The target was a methyltransferase domain-containing protein from Ferrimonas.

Target sequence: MRQFAHRESAAVAPAISHADTWRYLKQGWRHWVPDQARTLAWGVEPELAECLAKLGYRVGYVVPHKPEDADDSIMEWHVGSLSDVPDSADVELMVVKTSECTPSRSAGLFAEAKRLLRCSGVLVQICGRSGKESAGRNIVQGFKAGWSLRARYDAGPAEGSVTLVWQKL

Starting binder sequence: SSKPEKFIELMKKIFPKIFDGMSKEDFEELKEFLKEDKKKFKKFAKQLFDFAKEFPEDVSEEDFEELKKFLN

The predicted pose of the binder on its target:
Amino acid sequence: MRQFAHRESAAVAPAISHADTWRYLKQGWRHWVPDQARTLAWGVEPELAECLAKLGYRVGYVVPHKPEDADDSIMEWHVGSLSDVPDSADVELMVVKTSECTPSRSAGLFAEAKRLLRCSGVLVQICGRSGKESAGRNIVQGFKAGWSLRARYDAGPAEGSVTLVWQKL
Amino acid sequence: SSKPEKFIELMKKIFPKIFDGMSKEDFEELKEFLKEDKKKFKKFAKQLFDFAKEFPEDVSEEDFEELKKFLN
């Protein structure tokens, strides 16, 4: 509903689990993402990927290595990187966490997301603990790649992360 | 001041959170991107104008009119 500049009240949400954080954040952009959206998760903790699956999203979790205790009944596991996921342009939601953010790596993420997401698909990009500098860089590269910024959430001071919500036009 | 520079200053006024934490190098990259192609600049300005329209209580009428100048 409100855009990124006026989501500061959302950014002061109490420190809670990844599941509760996700439920809180999605209140602001839920209408762009269909129920049971075909979803890719990359670079995020397993708890967040599981949370997305329990919320009803059809989750493909992209990881460098599949853990021995992986639960195939909850989500689909893709071993590799985003570049190993086949072209489809049918993914509706991507939830990614970026820990390192050179301009080249940021531009690469937006190119891979554009390859995988359908038109009007949503990219949720979690920028790590030094997130404000990382967010600035990602914002420039996202704009340059033609993405529409729909929201920005700055976590509370203890966490320092920034989450960007983009829509593919 | 060039048109892209004026636009970035207006954006910083209207959307201070967009650029919170952005480095000088990233700002220069954005400026150069906006200078490269009038179509890219207008497309970018249209996106920000549409965002401003969704939150009219946060954007003054003068700032709306200033944004409109960049759409042409």

All structures and changes in binding were predicted by computation, and none was confirmed experimentally.

## Mutant 1

Glutamine 47 to asparagine and phenylalanine 51 to leucine were evaluated together. This mutant was predicted to bind more strongly than the starting design and became the parent. In binder helix 3, Gln47 had only grazed the target, whereas the shorter Asn47 lay against target Phe143 and Ser148 and hydrogen-bonded to the Leu149 backbone. Leu51 kept the contact with target Arg150 and added Leu149, while binder Lys43 gained a hydrogen bond to the target Gly146 backbone. The smaller side chains probably fitted the target strand better, although their contributions were not separated.

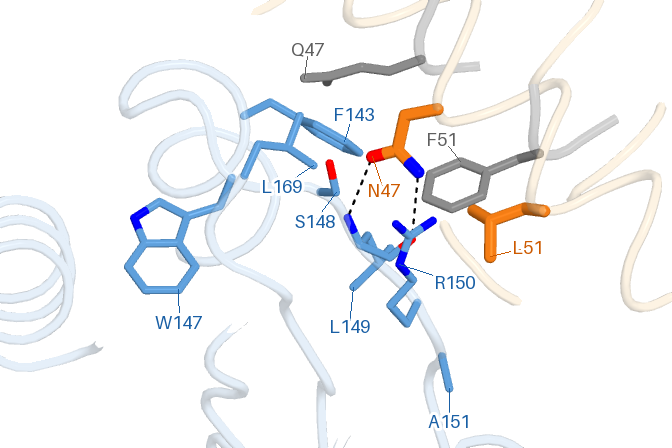
Glutamine 47 to asparagine and phenylalanine 51 to leucine near target Phe143, Ser148, Leu149 and Arg150, with old side chains gray, new ones orange and target residues blue. These views use one predicted model apiece and draw its polar contacts as dashes; only those that persist from model to model count as bonds in the text.

## Mutant 2

Against the parent, leucine 30 to isoleucine with leucine 51 to glycine was predicted to give a poorer binder, and was not retained. Ile30, in helix 2, made closer contact with target Val140, but Gly51 largely lost touch with target Leu149 and Arg150. Binder Phe33 also left target Phe143. Glycine has no side chain and tends to destabilize helices, either of which could have contributed.

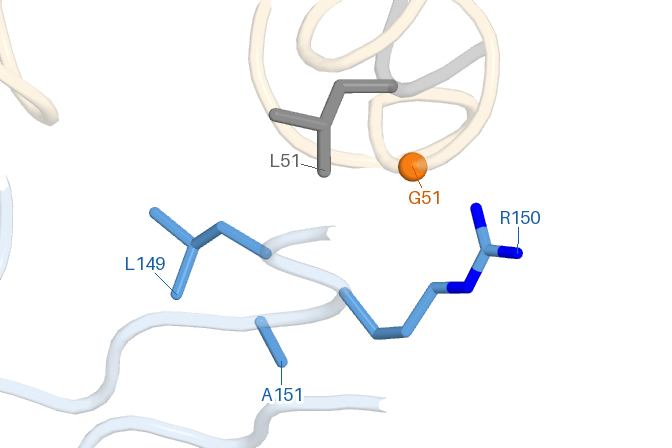
Leucine 51 to glycine beside target Leu149, Arg150 and Ala151.

## Mutant 3

For predicted binding, glutamate 54 to aspartate with phenylalanine 55 to histidine was beneficial, and this mutant became the parent. Both original residues, where helix 3 gives way to a loop, had made only marginal contact. Asp54 rested against target Trp32 and formed a salt bridge with Arg150. His55 met target Ala151 and hydrogen-bonded to the Arg150 backbone, which a phenylalanine ring cannot do. Either mutation, or both, could have produced the gain.

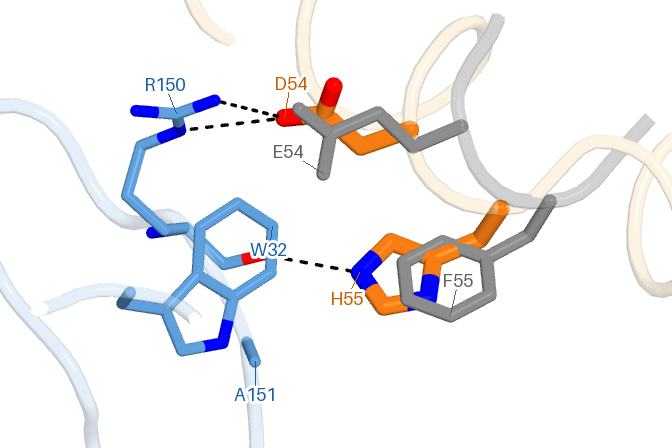
Glutamate 54 to aspartate and phenylalanine 55 to histidine with target Trp32, Arg150 and Ala151.

## Mutant 4

Phenylalanine 19 to tyrosine was evaluated with aspartate 26 to methionine. Predicted binding was weaker, so the parent was kept. Binder Phe19, in a loop, had lain against target Ile139 and Phe143, but Tyr19 only brushed target Arg152. Met26 kept the contact with target Arg137 and added Gly136, while removing a negative charge beside the arginine. The tyrosine hydroxyl may have been poorly suited to the hydrophobic patch.

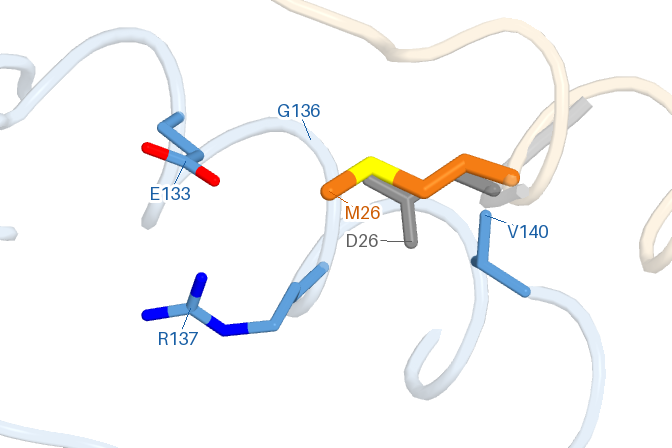
Aspartate 26 to methionine near target Gly136, Arg137 and Val140.

## Mutant 5

Isoleucine 18 to phenylalanine with leucine 48 to methionine was predicted to leave binding about unchanged, and was not adopted. Phe18 kept its backbone hydrogen bond to target Arg152 and reached Ile139, Phe143 and Leu149. Met48 contacted target Phe143 as leucine had. However, binder Phe19 lost target Ile139, and Lys43 and Asp54 of the binder also lost contacts, so gains and losses may have cancelled.

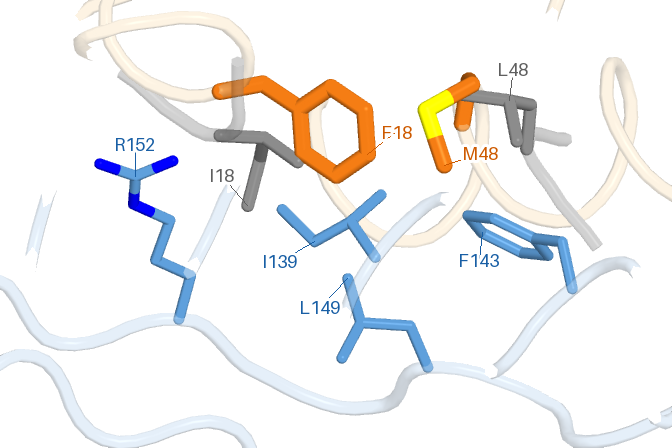
Isoleucine 18 to phenylalanine and leucine 48 to methionine with target Ile139, Phe143, Leu149 and Arg152.

## Mutant 6

Aspartate 26 to tryptophan with glutamate 29 to aspartate was harmful to modelled binding and was discarded. In helix 2, Trp26 spread across target Pro103, Arg137 and Val140. Asp29 preserved the salt bridge to target Lys144 but lost the Val140 contact and the hydrogen bond to Gln141, presumably because it was too short. Broader contact at position 26 thus brought no net benefit in this pair.

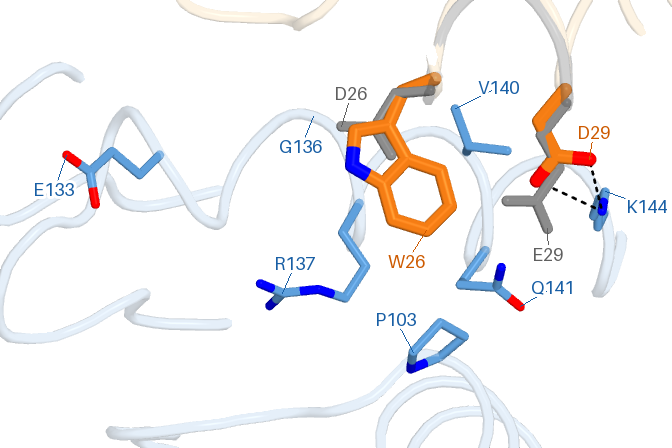
Aspartate 26 to tryptophan and glutamate 29 to aspartate near target Pro103, Arg137, Val140, Gln141 and Lys144.

## Mutant 7

Phenylalanine 44 to tyrosine and leucine 51 to alanine were tested together. The mutant was predicted to bind more weakly than the parent, which was retained. Tyr44 added a hydrogen bond to the target Phe143 backbone and contacts with Ser148 and Leu169. Ala51 touched target Trp32 instead of Leu149 and Arg150, and binder Glu29 lost its bond to target Gln141. As with glycine, position 51 may have become too small to cover the strand.

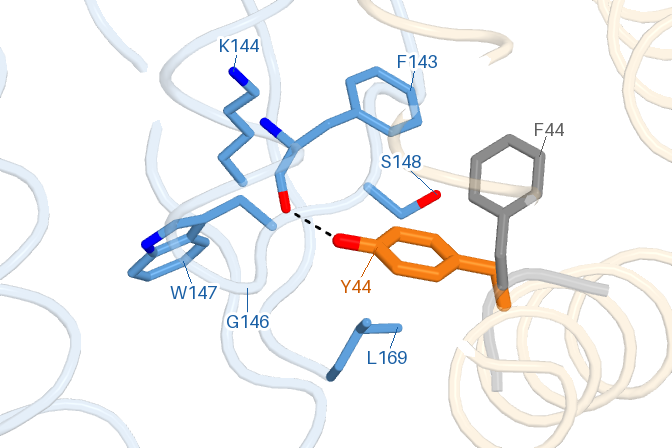
Phenylalanine 44 to tyrosine near target Phe143, Ser148 and Leu169, with the parent superimposed on the new pose.

## Mutant 8

Against the parent, lysine 17 to tyrosine with methionine 22 to tyrosine was predicted to give a far poorer binder, and was rejected. Tyr17 reached target Phe4, while Tyr22 kept target Val140 but exchanged Gly136 and Ile139 for Arg137. The binder moved on the target, breaking the backbone bond from Ile18 to target Arg152 and the salt bridge from Asp20 to target Lys132. A rigid ring may not have fitted where the flexible methionine lay.

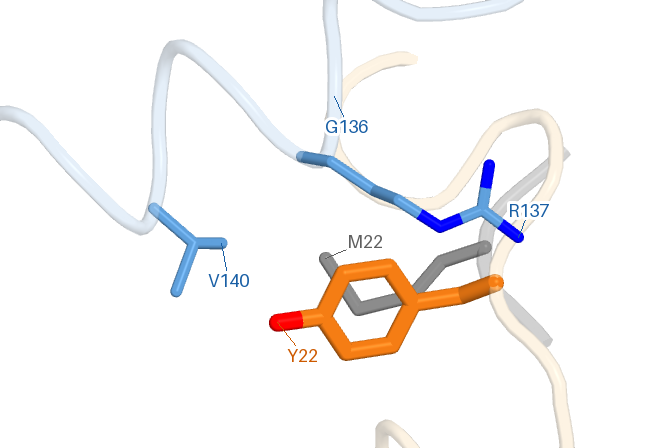
Methionine 22 to tyrosine near target Gly136, Arg137 and Val140, with the parent superimposed on the new pose.

## Mutant 9

For predicted binding, aspartate 26 to glutamate with leucine 30 to glutamine was very harmful, and neither was kept. The mutant could not be placed reliably on the target, so contacts did not explain the result. Binder Leu30 had only skimmed target Val140, and a polar replacement might instead have disturbed the binder's own packing.

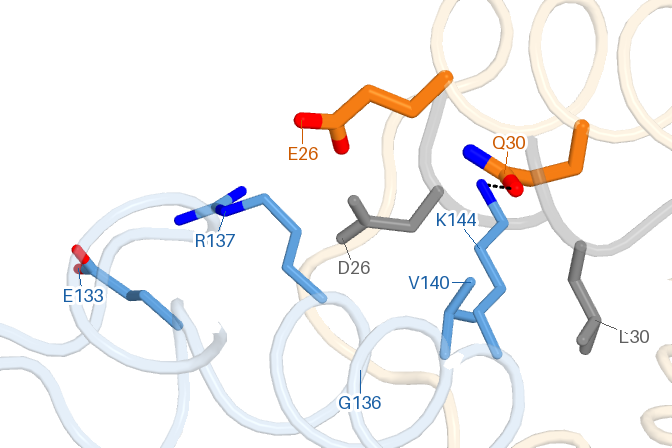
Aspartate 26 to glutamate and leucine 30 to glutamine with target Arg137, Val140 and Lys144.

## Mutant 10

Asparagine 47 to leucine was evaluated with histidine 55 to asparagine. Computed binding was weaker, and the parent stood. Leu47 still touched target Ser148 but, lacking an amide, lost the hydrogen bonds to that residue and the Leu149 backbone, along with the Phe143 contact. Asn55 made no persistent contact. Loss of polar anchoring along the target strand was a likely cause.

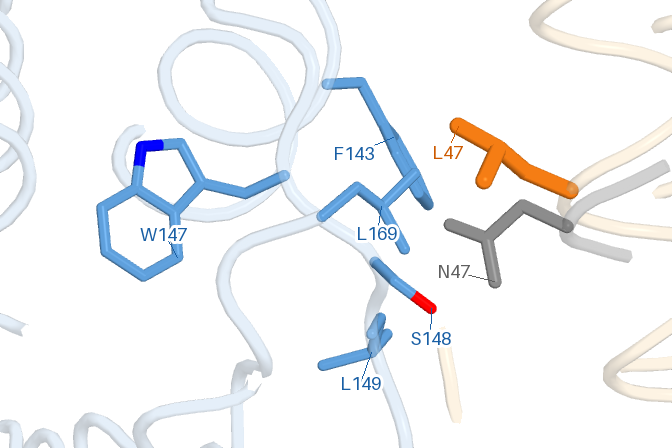
Asparagine 47 to leucine beside target Phe143, Ser148 and Leu149.

## Mutant 11

Glycine 21 to tryptophan with glutamate 29 to tryptophan was predicted to make a much poorer binder than the parent, and was dropped. No dependable model of the complex emerged, leaving the cause uncertain. Binder Gly21 had sat near target Lys132 and Glu133, where a bulky ring might distort the binder loop, and Trp29 could not reproduce the salt bridge to target Lys144.

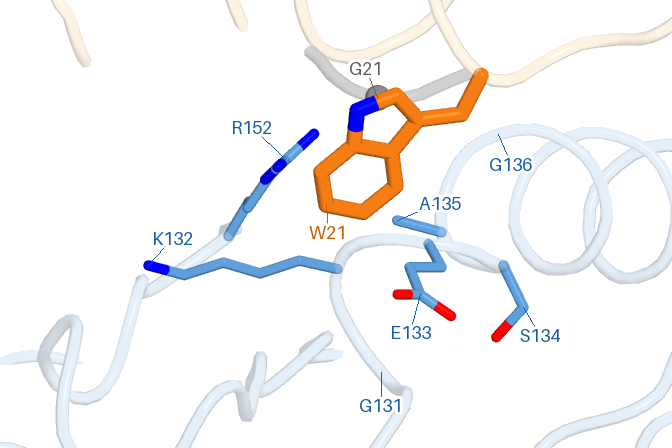
Glycine 21 to tryptophan near target Lys132, Glu133 and Gly136.

## Mutant 12

Phenylalanine 19 to tyrosine with methionine 22 to leucine was strongly detrimental to predicted binding and was not carried forward. Tyr19 retained target Phe143 but lost Ile139, and the branched Leu22 retained target Gly136 but lost Ile139 and Val140. Both loop residues had therefore withdrawn from target Ile139, suggesting that coverage of this hydrophobic helix face mattered.

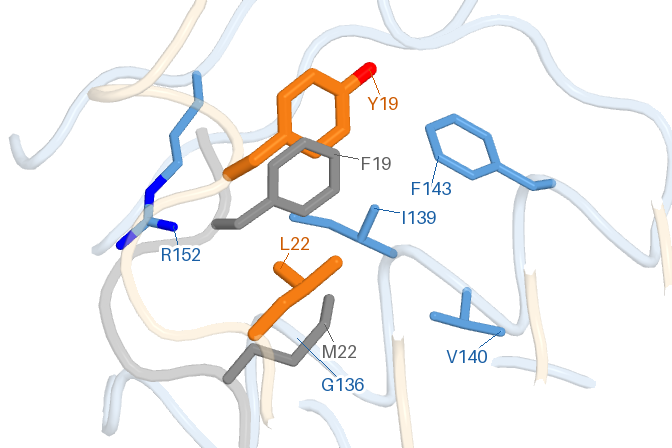
Phenylalanine 19 to tyrosine and methionine 22 to leucine with target Gly136, Ile139, Val140 and Phe143.

## Mutant 13

Phenylalanine 33 to methionine and lysine 43 to arginine were evaluated together. The mutant was expected to bind about as strongly as the parent and did not replace it. Met33 still contacted target Phe143 and Lys144, and Arg43 still met target Gly146. Binder Leu30 gained target Val140 and Phe143, while binder Met22 lost target Ile139. Preserving hydrophobicity at 33 and a long basic side chain at 43 appeared sufficient.

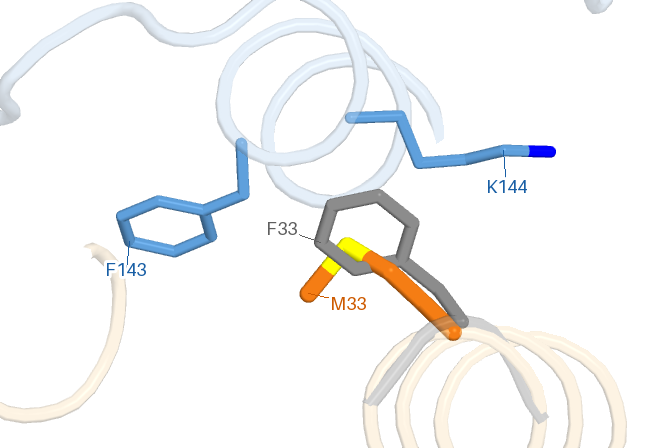
Phenylalanine 33 to methionine beside target Phe143 and Lys144.

## Mutant 14

Relative to the parent, lysine 17 to tyrosine with phenylalanine 19 to tyrosine was predicted to yield a far poorer binder, and was discarded. Tyr17 made a backbone hydrogen bond to target Arg152, but Tyr19 left target Ile139 and Phe143 without finding another stable contact. Binder Asp54 and His55 also lost target Trp32 and Ala151, respectively. Tyr19 again accompanied a decline, although it was never tested alone.

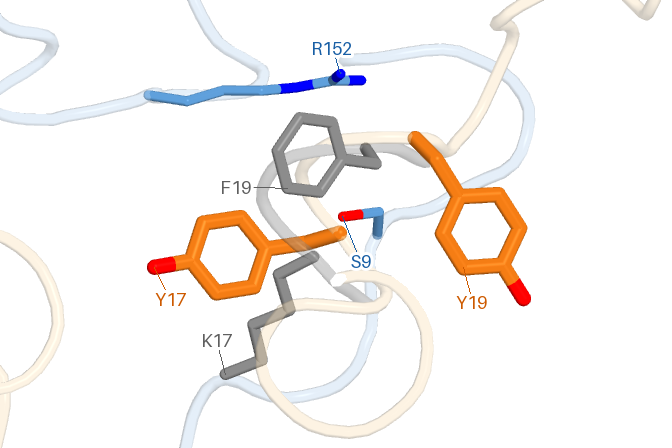
Lysine 17 to tyrosine and phenylalanine 19 to tyrosine near target Ser9 and Arg152, with the parent superimposed on the new pose.

## Mutant 15

For modelled binding, lysine 17 to glutamate with histidine 55 to phenylalanine was essentially inconsequential, and the parent was kept. Glu17 gained contact with target Phe4 and a backbone hydrogen bond to Arg152. Phe55 traded target Arg150 and Ala151 for Arg2 and Phe4. These new contacts may have compensated, or the histidine's hydrogen bond may have contributed little.

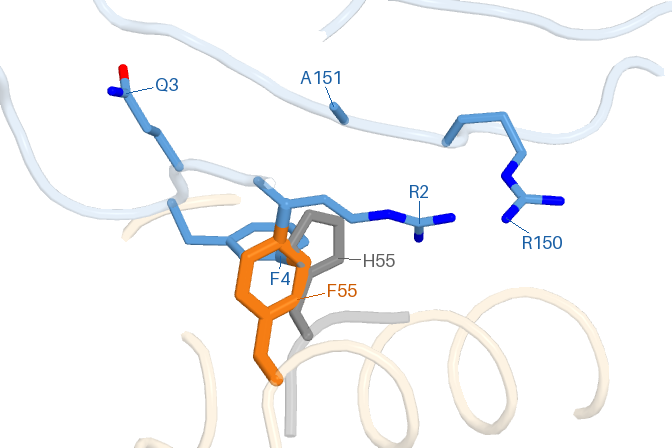
Histidine 55 to phenylalanine with target Arg2, Phe4, Arg150 and Ala151.

## Mutant 16

Phenylalanine 33 to threonine was tested with asparagine 47 to threonine. This mutant was predicted to bind more weakly and was set aside. Thr47 preserved the asparagine's contacts, including the hydrogen bonds to target Ser148 and Leu149. The small, polar Thr33 kept target Lys144 but lost Phe143, a plausible source of the decline, although binder Asp54 and His55 lost contacts too.

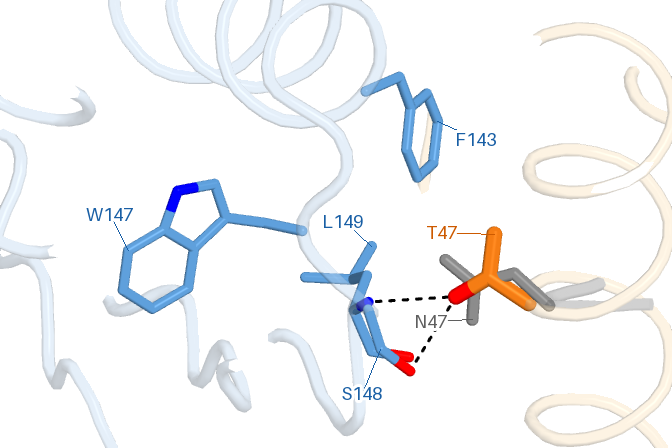
Asparagine 47 to threonine beside target Phe143, Ser148 and Leu149.

## Mutant 17

Aspartate 20 to asparagine with leucine 30 to valine was predicted to leave a much poorer binder, so the parent remained. Neutral Asn20 kept the backbone bond to target Arg152 but lost the Lys132 salt bridge. Val30 contacted target Val140, while binder Met22, Glu29 and Lys43 each lost an interaction. The salt bridge may have been worth more than relief from the like charge of target Asp154.

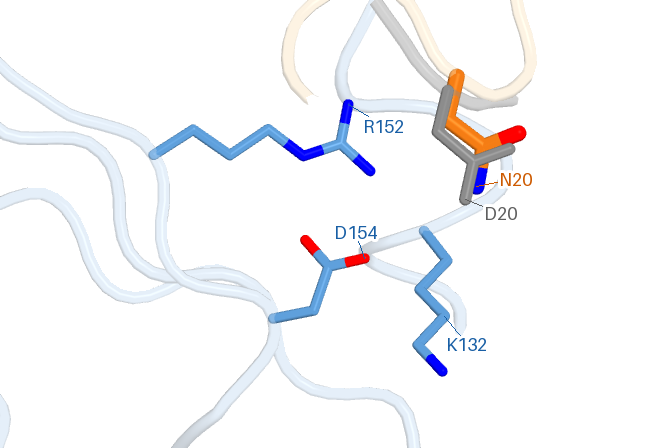
Aspartate 20 to asparagine with target Lys132, Arg152 and Asp154.

## Mutant 18

Glutamate 29 to isoleucine with phenylalanine 33 to aspartate was severely harmful to predicted binding and was rejected. Ile29 held no lasting contact, and Asp33 took over the salt bridge to target Lys144 but abandoned Phe143. The binder settled differently, and its Asp20, Met22 and Asn47 each lost an interaction. Moving the acid to a hydrophobic position apparently could not substitute for the original arrangement.

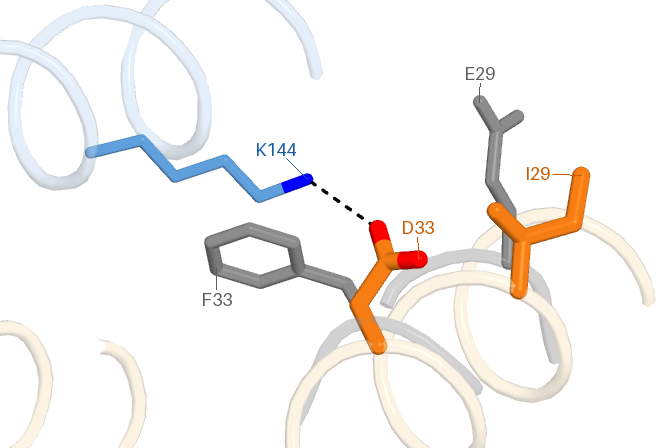
Glutamate 29 to isoleucine and phenylalanine 33 to aspartate near target Lys144, with the parent superimposed on the new pose.

## Final design and target preferences

The best design was mutant 3, which was predicted to bind more strongly than the start, with a confidently modelled interface. It carried glutamine 47 to asparagine, phenylalanine 51 to leucine, glutamate 54 to aspartate and phenylalanine 55 to histidine.

Final binder sequence: SSKPEKFIELMKKIFPKIFDGMSKEDFEELKEFLKEDKKKFKKFAKNLFDLAKDHPEDVSEEDFEELKKFLN

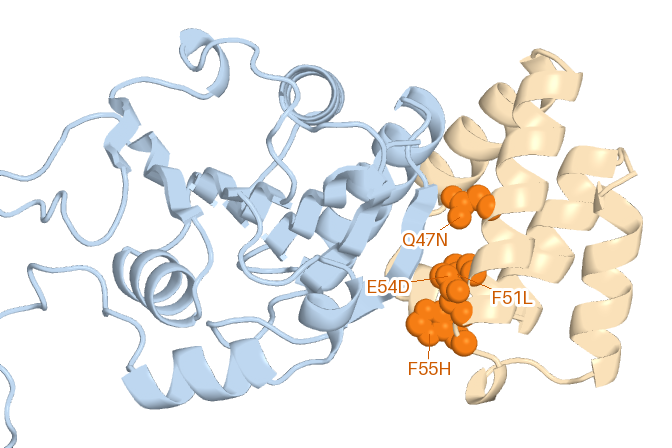
The final complex, with the target pale blue, the binder pale orange and side chains that differ from the start shown as orange spheres.

Because mutations came in pairs, preferences at single positions remained inferences. The predictions favored hydrophobic coverage of target Ile139, Val140 and Phe143 by binder Phe19, Met22, Phe33, Phe44 and Leu48, with methionine tolerated at 33 and 48. Around that patch, they favored binder Asp20 and Glu29 opposite target Lys132 and Lys144, and a loop whose backbone bonded to target Arg152. Along the target strand from Ser148 to Ala151, they favored a short hydrogen-bonding side chain at binder position 47, leucine at 51 and aspartate at 54. Histidine suited 55, although phenylalanine served about as well alongside Glu17.

The predictions disfavored mutants with tyrosine at 17 or 19, tryptophan at 21, very small residues at 51, polar residues at 33 or leucine at 47, and those replacing binder Asp20, Met22, Asp26, Leu30 or Glu29. Extra contacts from larger aromatic side chains brought no predicted gain when existing interactions were lost.